Side-chain choices in a minibinder against an ABM domain-containing protein

The surface this binder covers lies on an ABM domain-containing protein from Actinomycetota, where a helical stretch meets several strands. It offers phenylalanines, methionines and other nonpolar side chains, along with glutamines and a few charged groups. The binder has 73 residues in three helices and meets this surface with the first and third. All structures and binding effects described here are predicted by computation, and none has been measured.

Target sequence: MSVIMTMSVQGDPAKMEQIAGENPDRIRSIAERAKSHGLIAHRFYGSDDGQIMVVDEWPDPGSFQQFFEEATPEIQPIMQEVGASSEPQITFWRKLETHDDVGWES

Starting binder sequence: SELERAAERYRRFLRRVFGPERGEAYFQEYLRLAAERAAARAARGRSTPRDAELDDIAFLLRYAYKVVFIEPQ

Structure prediction before any mutation:
């Protein structure tokens, strides 16, 4: 029913952590707005080659779309600050029924 | 369909952000690119309807991100 969304962009993971550490209320405010649109789970990841990845679980892709379109003014400056310079890679993943779930803390 | 609803929201969003003329021009370019993707998928001949719909919505959002966050600079 729910979907996983992965989104990655080229950017500086250390800068992302610095921005979050310097102003945690800014990042929490965006997360709270996402929760009001039905966000189920959300984590950031970084790579040594300068990628930032978000892994989200959403009830459906439209819930993410509505959050994204509402939150564009708040997200855009963060993407600029981390040096996001590439088109994003966004994928929605349907859950496979493999009967081996281990998982997500609520 | 879920894709049709997403596209209508996206059209309204583009028109709000860029104004009616530029927003519509961006939406028409999205439609052209989306049609090219659908044709390429049909040529491959193997996808489930759900996986195809999820891929199409992901493309819509990748294009939205590009237009709003990358191209305006």
């Amino acid at each position: 029913m729910s979907v996983i969304m992965t989104m990655s962009v080229q950017g500086d993971p250390a800068k992302m952590e610095q921005i979050a550490g310097e102003n945690p209320d800014r990042i929490r405010s965006i997360a709270e707005r996402a929760k009001s649109h039905g966000l189920i789970a959300h984590r950031f990841y970084g790579s040594d080659d300068g990628q930032i990845m978000v892994v989200d679980e959403w009830p459906d892709p439209g819930s993410f779309q509505q959050f994204f379109e509402e939150a564009t003014p708040e997200i855009q400056p963060i993407m600029q600050e981390v040096g996001a310079s590439s088109e994003p890679q966004i994928t929605f993943w349907r859950k496979l029924e493999t009967h081996d779930d281990v998982g997500w803390e609520s | 369909s879920e894709l049709e609803r997403a596209a209508e929201r996206y059209r309204r969003f583009l028109r709000r952000v860029f104004g009616p003329e530029r927003g519509e021009a961006y939406f028409q370019e999205y439609l052209r690119l989306a049609a090219e993707r659908a044709a390429a998928r049909a040529a491959r001949g193997r996808s489930t309807p759900r996986d195809a719909e999820l891929d199409d919505i992901a493309f819509l959002l990748r294009y939205a991100y590009k237009v709003v966050f990358i191209e305006p600079q």

Each variant is made from the parent, the best design so far, and compared with it. Substitutions are always in the binder, and they carry forward only when the variant is superior by the score.

1. Q: Arg9, in the binder's first helix, hydrogen bonds to target Gln65 and lies against both Gln65 and Gln66. What happens on changing arginine 9 to threonine?
A: The variant is inferior by the score. Thr9 still touches target Gln65, but the hydrogen bond and the Gln66 contact are gone. Threonine is probably too short to reach these polar partners as arginine does.

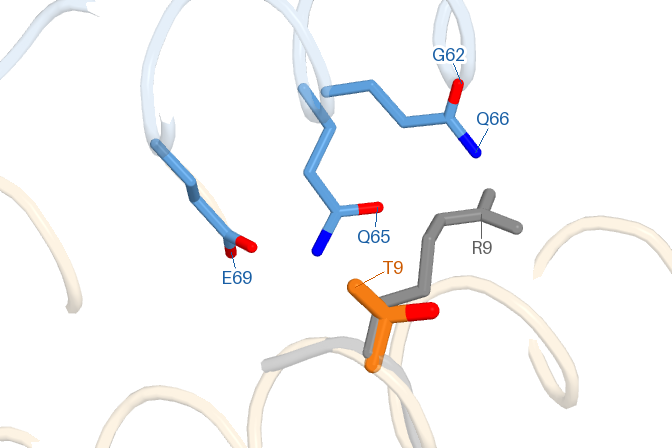
Arginine 9 to threonine, with the old side chain in gray, the new one in orange, and target Gly62, Gln65, Gln66 and Glu69 in blue. The close-ups each come from a single predicted structure, whose polar contacts are dashed; the description keeps to bonds found in a majority of the models.

2. Q: What about alanine 38 to arginine together with alanine 64 to phenylalanine? Ala38, in the second helix, has no lasting contact with the target, and Ala64, in the third, just grazes target Phe68.
A: The score is essentially unchanged, and the parent stays. Arg38 remains off the interface, while Phe64 rests against target Phe68 and Glu69. The added contact brings no net gain in this pairing.

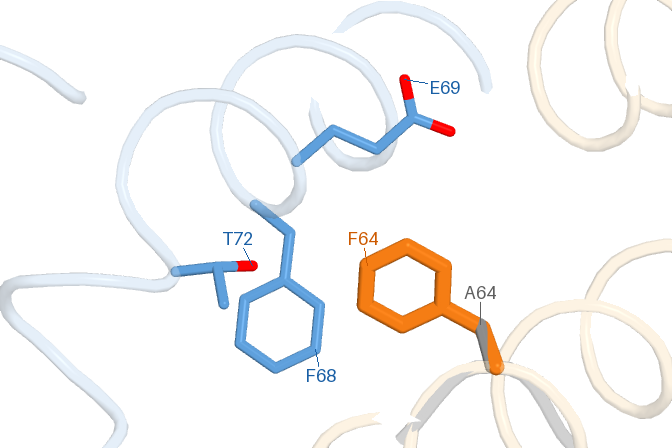
Alanine 64 to phenylalanine, beside target Phe68, Glu69 and Thr72.

3. Q: Glu2, in the first helix, touches target Pro61 and sits near the like charge of Asp60. Arg50, in the third, brushes target Val3, Pro61 and Arg94. How do glutamate 2 to serine and arginine 50 to tyrosine fare together?
A: By the score, the pair is inferior. Ser2 loses hold of the target, Tyr50 leans on target Arg94, and binder Leu54 picks up target Val3. Losing the Pro61 contact may outweigh any relief from charge repulsion, but the two substitutions cannot be judged separately here.

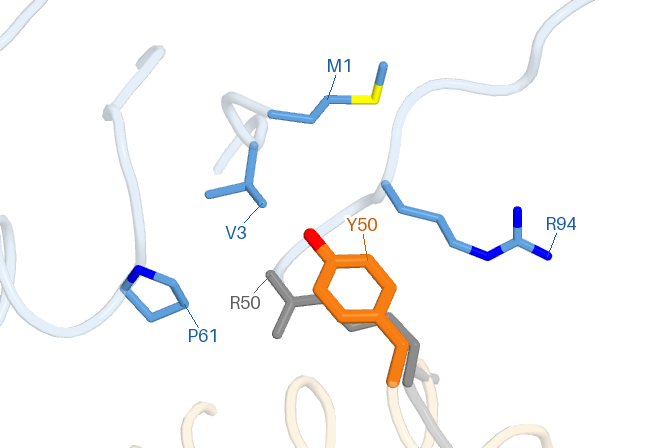
Arginine 50 to tyrosine, with target Met1, Val3, Pro61 and Arg94.

4. Q: Suppose the only substitution is arginine 50 to glutamate, reversing a charge in light contact with target Val3, Pro61 and Arg94. What follows?
A: The variant scores about level with the parent and is not kept. Glu50 lies against target Arg94, but no salt bridge appears. Opposite charges can evidently be neighbours without a net benefit.

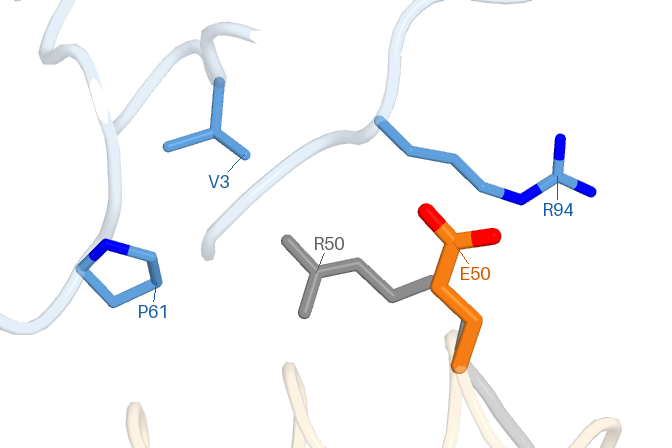
Arginine 50 to glutamate, near target Val3, Pro61 and Arg94.

5. Q: Arg37, in the second helix, makes no consistent contact with the target. What does arginine 37 to histidine do?
A: This variant is superior by the score and becomes the parent. His37 is also off the interface, and two contacts disappear: binder Tyr65 with target Met7, and binder Lys66 with target Glu87. The contacts do not explain the gain.

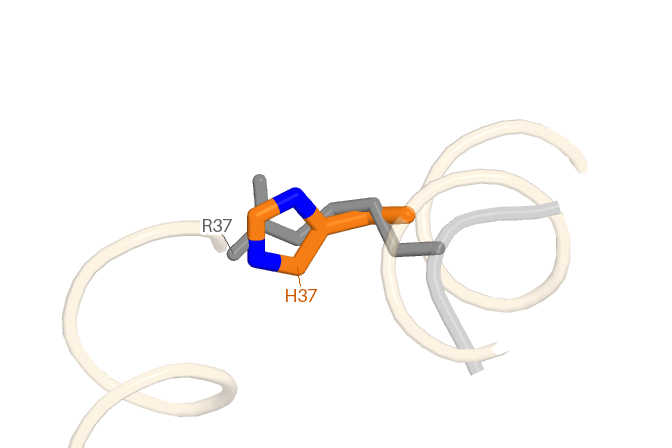
Arginine 37 to histidine, with no target residue close enough to be drawn.

6. Q: The binder ends in a loop residue, Gln73, with no regular partner on the target. How does glutamine 73 to histidine compare?
A: It roughly ties with the parent, so Gln73 stays. His73 finds no partner either. Elsewhere, binder Arg62 gains a salt bridge to target Glu87, and binder Tyr65 regains target Met7. However, binder Phe69 loses target Thr72 and Ile75, and binder Ile70 loses target Ser86. These changes may offset one another.

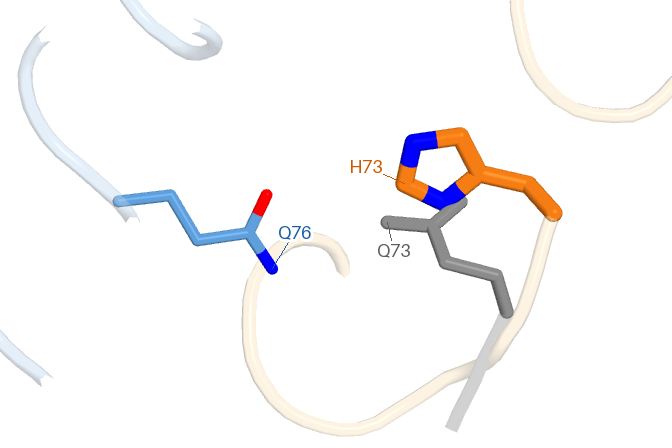
Glutamine 73 to histidine, shown with target Gln76.

7. Q: Ala58, in the third helix, sits against the target's strand residues Ile90 and Phe92. What comes of changing alanine 58 to tryptophan?
A: The result is far inferior by the score. Trp58 touches target Phe92 but not Ile90, and the binder shifts. Some contacts form elsewhere, but binder Glu2 leaves target Pro61, and binder Asp51 no longer rests on target Arg94. The likely reason is that the helix lies too close to the strand to accommodate so large a side chain.

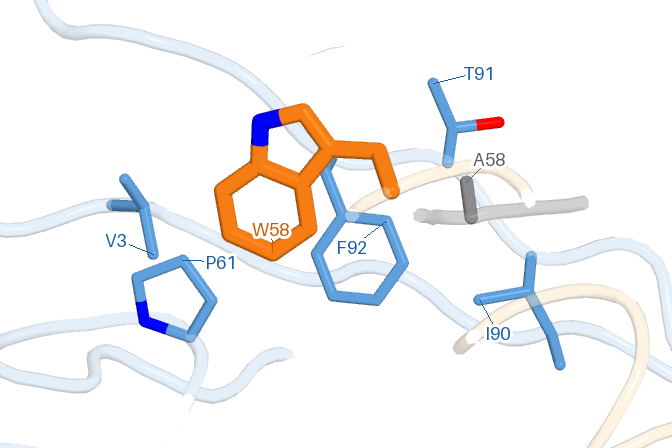
Alanine 58 to tryptophan, among target Val3, Pro61, Ile90, Thr91 and Phe92.

8. Q: Asp51, in the third helix, lies against target Arg94 and forms a salt bridge with it. What is the effect of aspartate 51 to tryptophan?
A: By the score, it is inferior by a wide margin. Trp51 only skims target Phe92. Binder Ile57 gains that same residue, but binder Leu54 loses target Arg94 and binder Phe69 loses target Met79. A neutral ring cannot replace the charge pair, which probably helps secure this end of the helix.

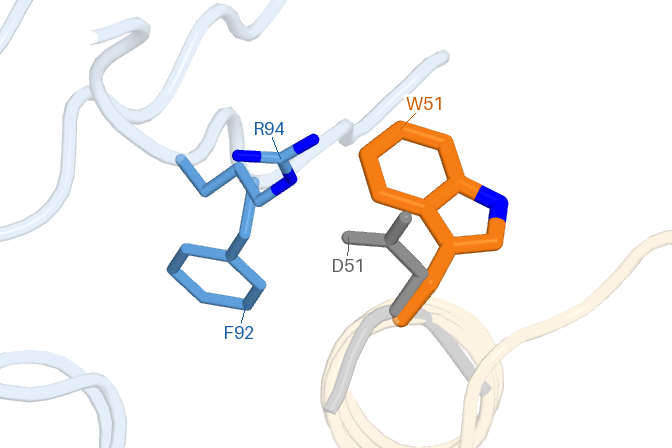
Aspartate 51 to tryptophan, with target Phe92 and Arg94.

9. Q: In the third helix, Leu60 grazes target Gln65, while Phe69 nestles among target Phe68, Thr72, Ile75, Gln76 and Met79. Where does leucine 60 to alanine plus phenylalanine 69 to methionine rank?
A: It is inferior to the parent by the score. Ala60 has no lasting contact, and Met69 keeps the old partners except target Met79. Binder Ile57 gains target Phe92. An aromatic ring may fill this largely nonpolar patch better than a flexible chain, although removing the leucine could also be responsible.

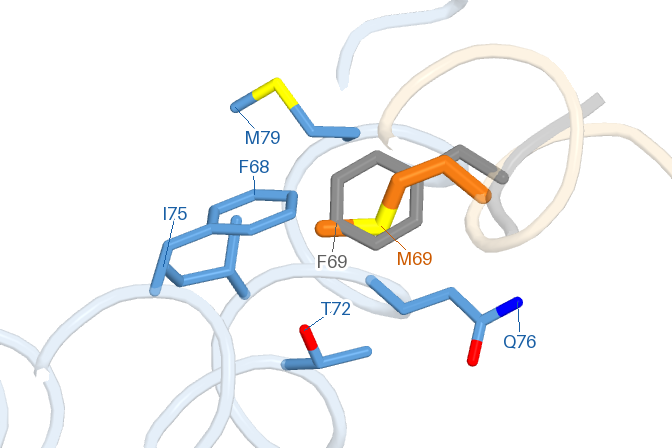
Phenylalanine 69 to methionine, with target Phe68, Thr72, Ile75, Gln76 and Met79.

10. Q: In the first helix, Ala6 hydrogen bonds to target Gln65 through its backbone. Binder Arg9 bonds to the same glutamine and also touches target Gln66. What if alanine 6 to glutamate is combined with arginine 9 to serine?
A: The combination is far inferior by the score. Glu6 keeps the backbone bond, contacts target Gly62 and Gln65, and hydrogen bonds to the Gly62 backbone. Ser9 gives up both glutamines for a bond to target Glu69. The new bonds apparently fail to compensate, though either substitution could account for the drop.

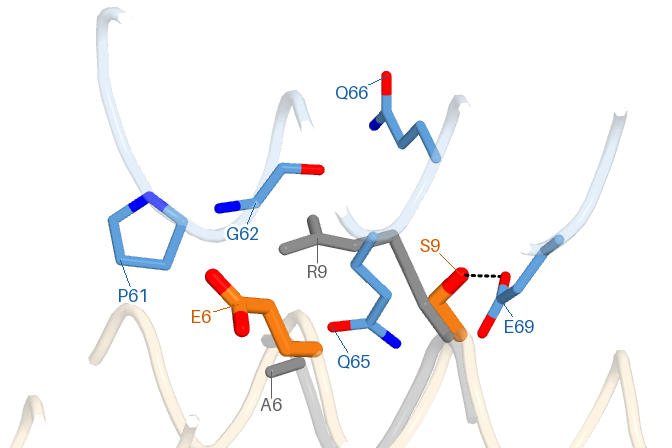
Arginine 9 to serine and alanine 6 to glutamate, with target Pro61, Gly62, Gln65, Gln66 and Glu69.

11. Q: Consider alanine 6 to histidine alone, at the residue whose backbone bonds to target Gln65. How does it rank?
A: It is greatly inferior by the score. The binder cannot be placed on the target with confidence, so there are no reliable contacts to read. One possibility is that the ring needs more room than this close approach allows.

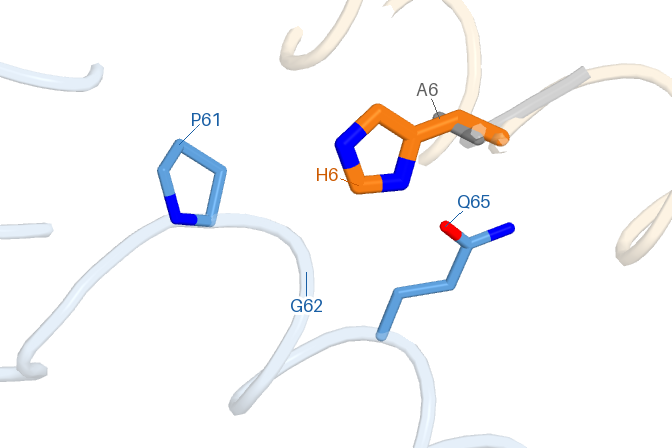
Alanine 6 to histidine, shown with target Pro61, Gly62 and Gln65.

12. Q: In the parent, third-helix Tyr65 touches target Phe68, Met79 and Pro88. What does tyrosine 65 to tryptophan bring?
A: The variant is superior by the score, so Trp65 joins His37 in a new parent. It keeps those partners and reaches the target's strand residues Met7 and Val9. Binder Lys66 regains target Glu87, while binder Val68 loses its backbone hydrogen bond to target Gln76. The larger ring probably fills this hydrophobic pocket more completely.

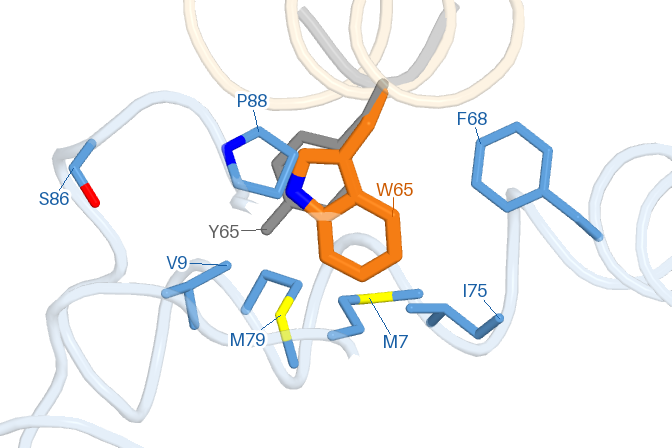
Tyrosine 65 to tryptophan, among target residues including Met7, Val9, Phe68, Met79 and Pro88.

13. Q: Binder Ala58 faces target Ile90 and Phe92. How does the design respond to alanine 58 to glutamate?
A: By the score it is inferior. Glu58 contacts target Thr91 and Phe92 and hydrogen bonds to the Phe92 backbone, but loses Ile90. Binder Val68 recovers its bond to target Gln76. As with tryptophan here, size is a plausible problem, and partly burying a charge may add to the cost.

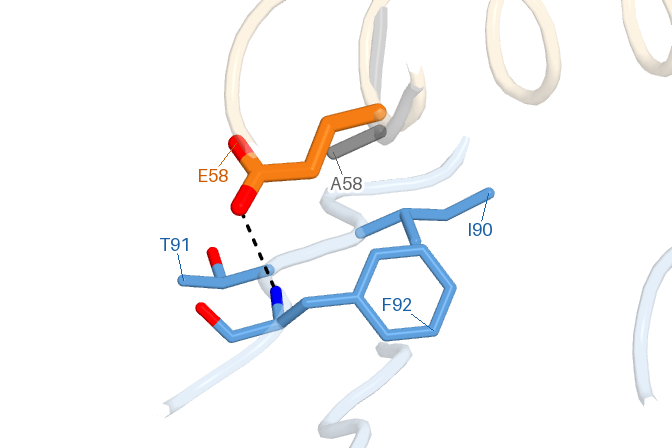
Alanine 58 to glutamate, beside target Ile90, Thr91 and Phe92.

14. Q: Binder Ala6 has its backbone bond to target Gln65. What does alanine 6 to glutamate do when binder Arg9 is left in place?
A: The variant is far inferior by the score, so this substitution is costly by itself. Glu6 keeps the backbone bond and presses on target Gly62 and Gln65, while binder Arg9 loses Gln65 altogether. New contacts from binder Phe13 and Ala64 to target Phe68 do not make up for it. Taken with the histidine result, this suggests that larger side chains crowd the site.

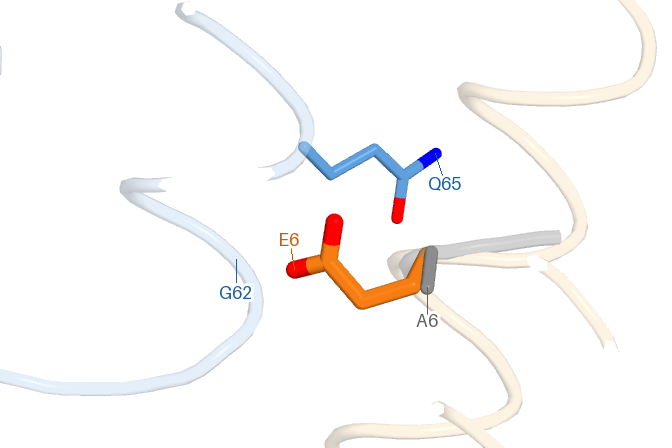
Alanine 6 to glutamate, next to target Gly62 and Gln65.

15. Q: Tyr10, in the first helix, lightly touches target Gln65 and Glu69. Pro72, at the end of the third, has no stable target contact. What results from tyrosine 10 to leucine with proline 72 to glycine?
A: The pair is superior by the score, and both substitutions enter the parent. Leu10 makes the same faint contacts, Gly72 stays off the target, and binder Phe13 now reaches target Phe68. The first helix may settle more favorably, but neither substitution can be credited individually.

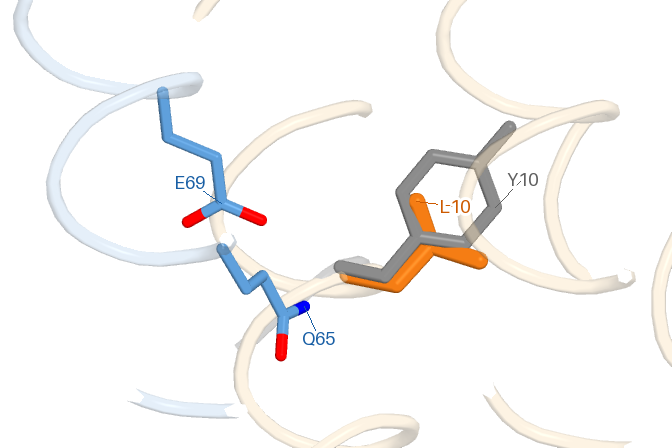
Tyrosine 10 to leucine, with target Gln65 and Glu69.

16. Q: Binder Glu2 rests on target Pro61 near Asp60, and binder Arg50 skims target Val3, Pro61 and Arg94. What of glutamate 2 to tryptophan with arginine 50 to leucine?
A: This variant proves inferior by the score. Trp2 keeps target Pro61, and Leu50 lies against target Arg94, so the contacts offer no clear explanation. Both pairs that replace Glu2 rank lower, perhaps because glutamate suits the start of a helix, but both also change position 50.

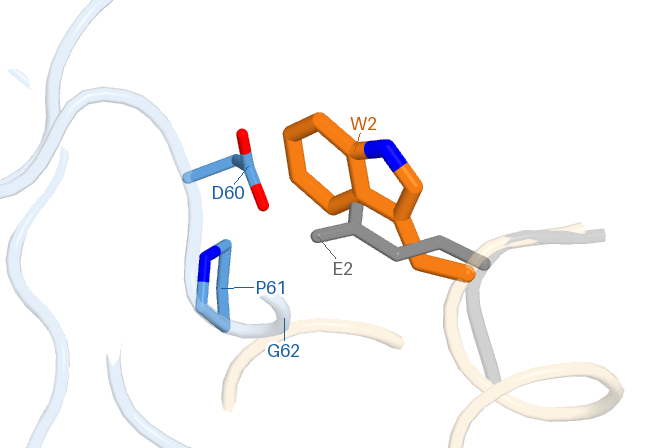
Glutamate 2 to tryptophan, near target Asp60, Pro61 and Gly62.

17. Q: Leu33, in the second helix, has no persistent contact with the target. What happens with leucine 33 to alanine?
A: The score is about the same, and the parent is retained. Ala33 is likewise off the interface, and binder Phe13 loses target Phe68, which suggests that this contact is not decisive alone.

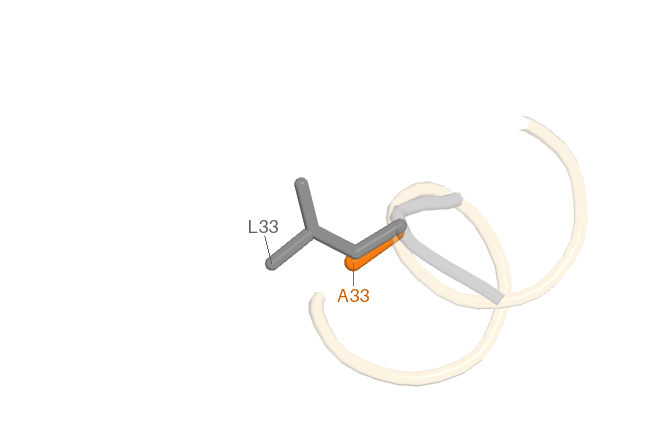
Leucine 33 to alanine, with no target residue near enough to show.

The best design overall is variant 15, which carries tyrosine 10 to leucine, arginine 37 to histidine, tyrosine 65 to tryptophan and proline 72 to glycine. It is far superior to the starting design by the score, and its interface is predicted with confidence.

Final binder sequence: SELERAAERLRRFLRRVFGPERGEAYFQEYLRLAAEHAAARAARGRSTPRDAELDDIAFLLRYAWKVVFIEGQ

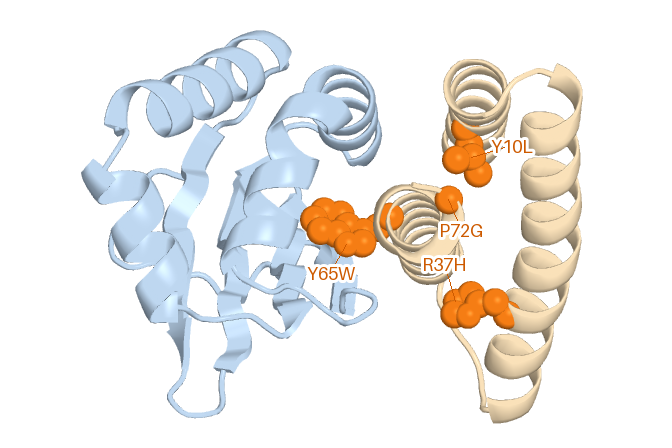
The whole final complex, with the target in pale blue, the binder in pale orange, and side chains that differ from the start as orange spheres.

What, then, does this target want from a binder? The predictions favor a third helix that presents large aromatic side chains to the target's nonpolar surface. Tryptophan is preferred over tyrosine at binder position 65, in the pocket formed by target Met7, Val9, Phe68, Met79 and Pro88. Binder Phe69 covers the neighbouring helical patch, though its only replacement comes paired with another substitution. Binder Leu54, Ile57 and Leu61 extend the nonpolar contact over target Pro61, Phe64 and Phe92, but are not varied here.

The predictions also favor two polar anchors: aspartate at binder position 51 to pair with target Arg94, and the long side chain of arginine at binder position 9 to reach target Gln65 and Gln66. Alanine is preferred at binder positions 6 and 58, where the helices appear to run close to the target. Bulky or charged replacements at those two sites are best avoided, even when they add a modelled hydrogen bond. Positions away from the interface can also matter, as binder His37 shows, so additional contacts alone are a poor guide to predicted binding strength.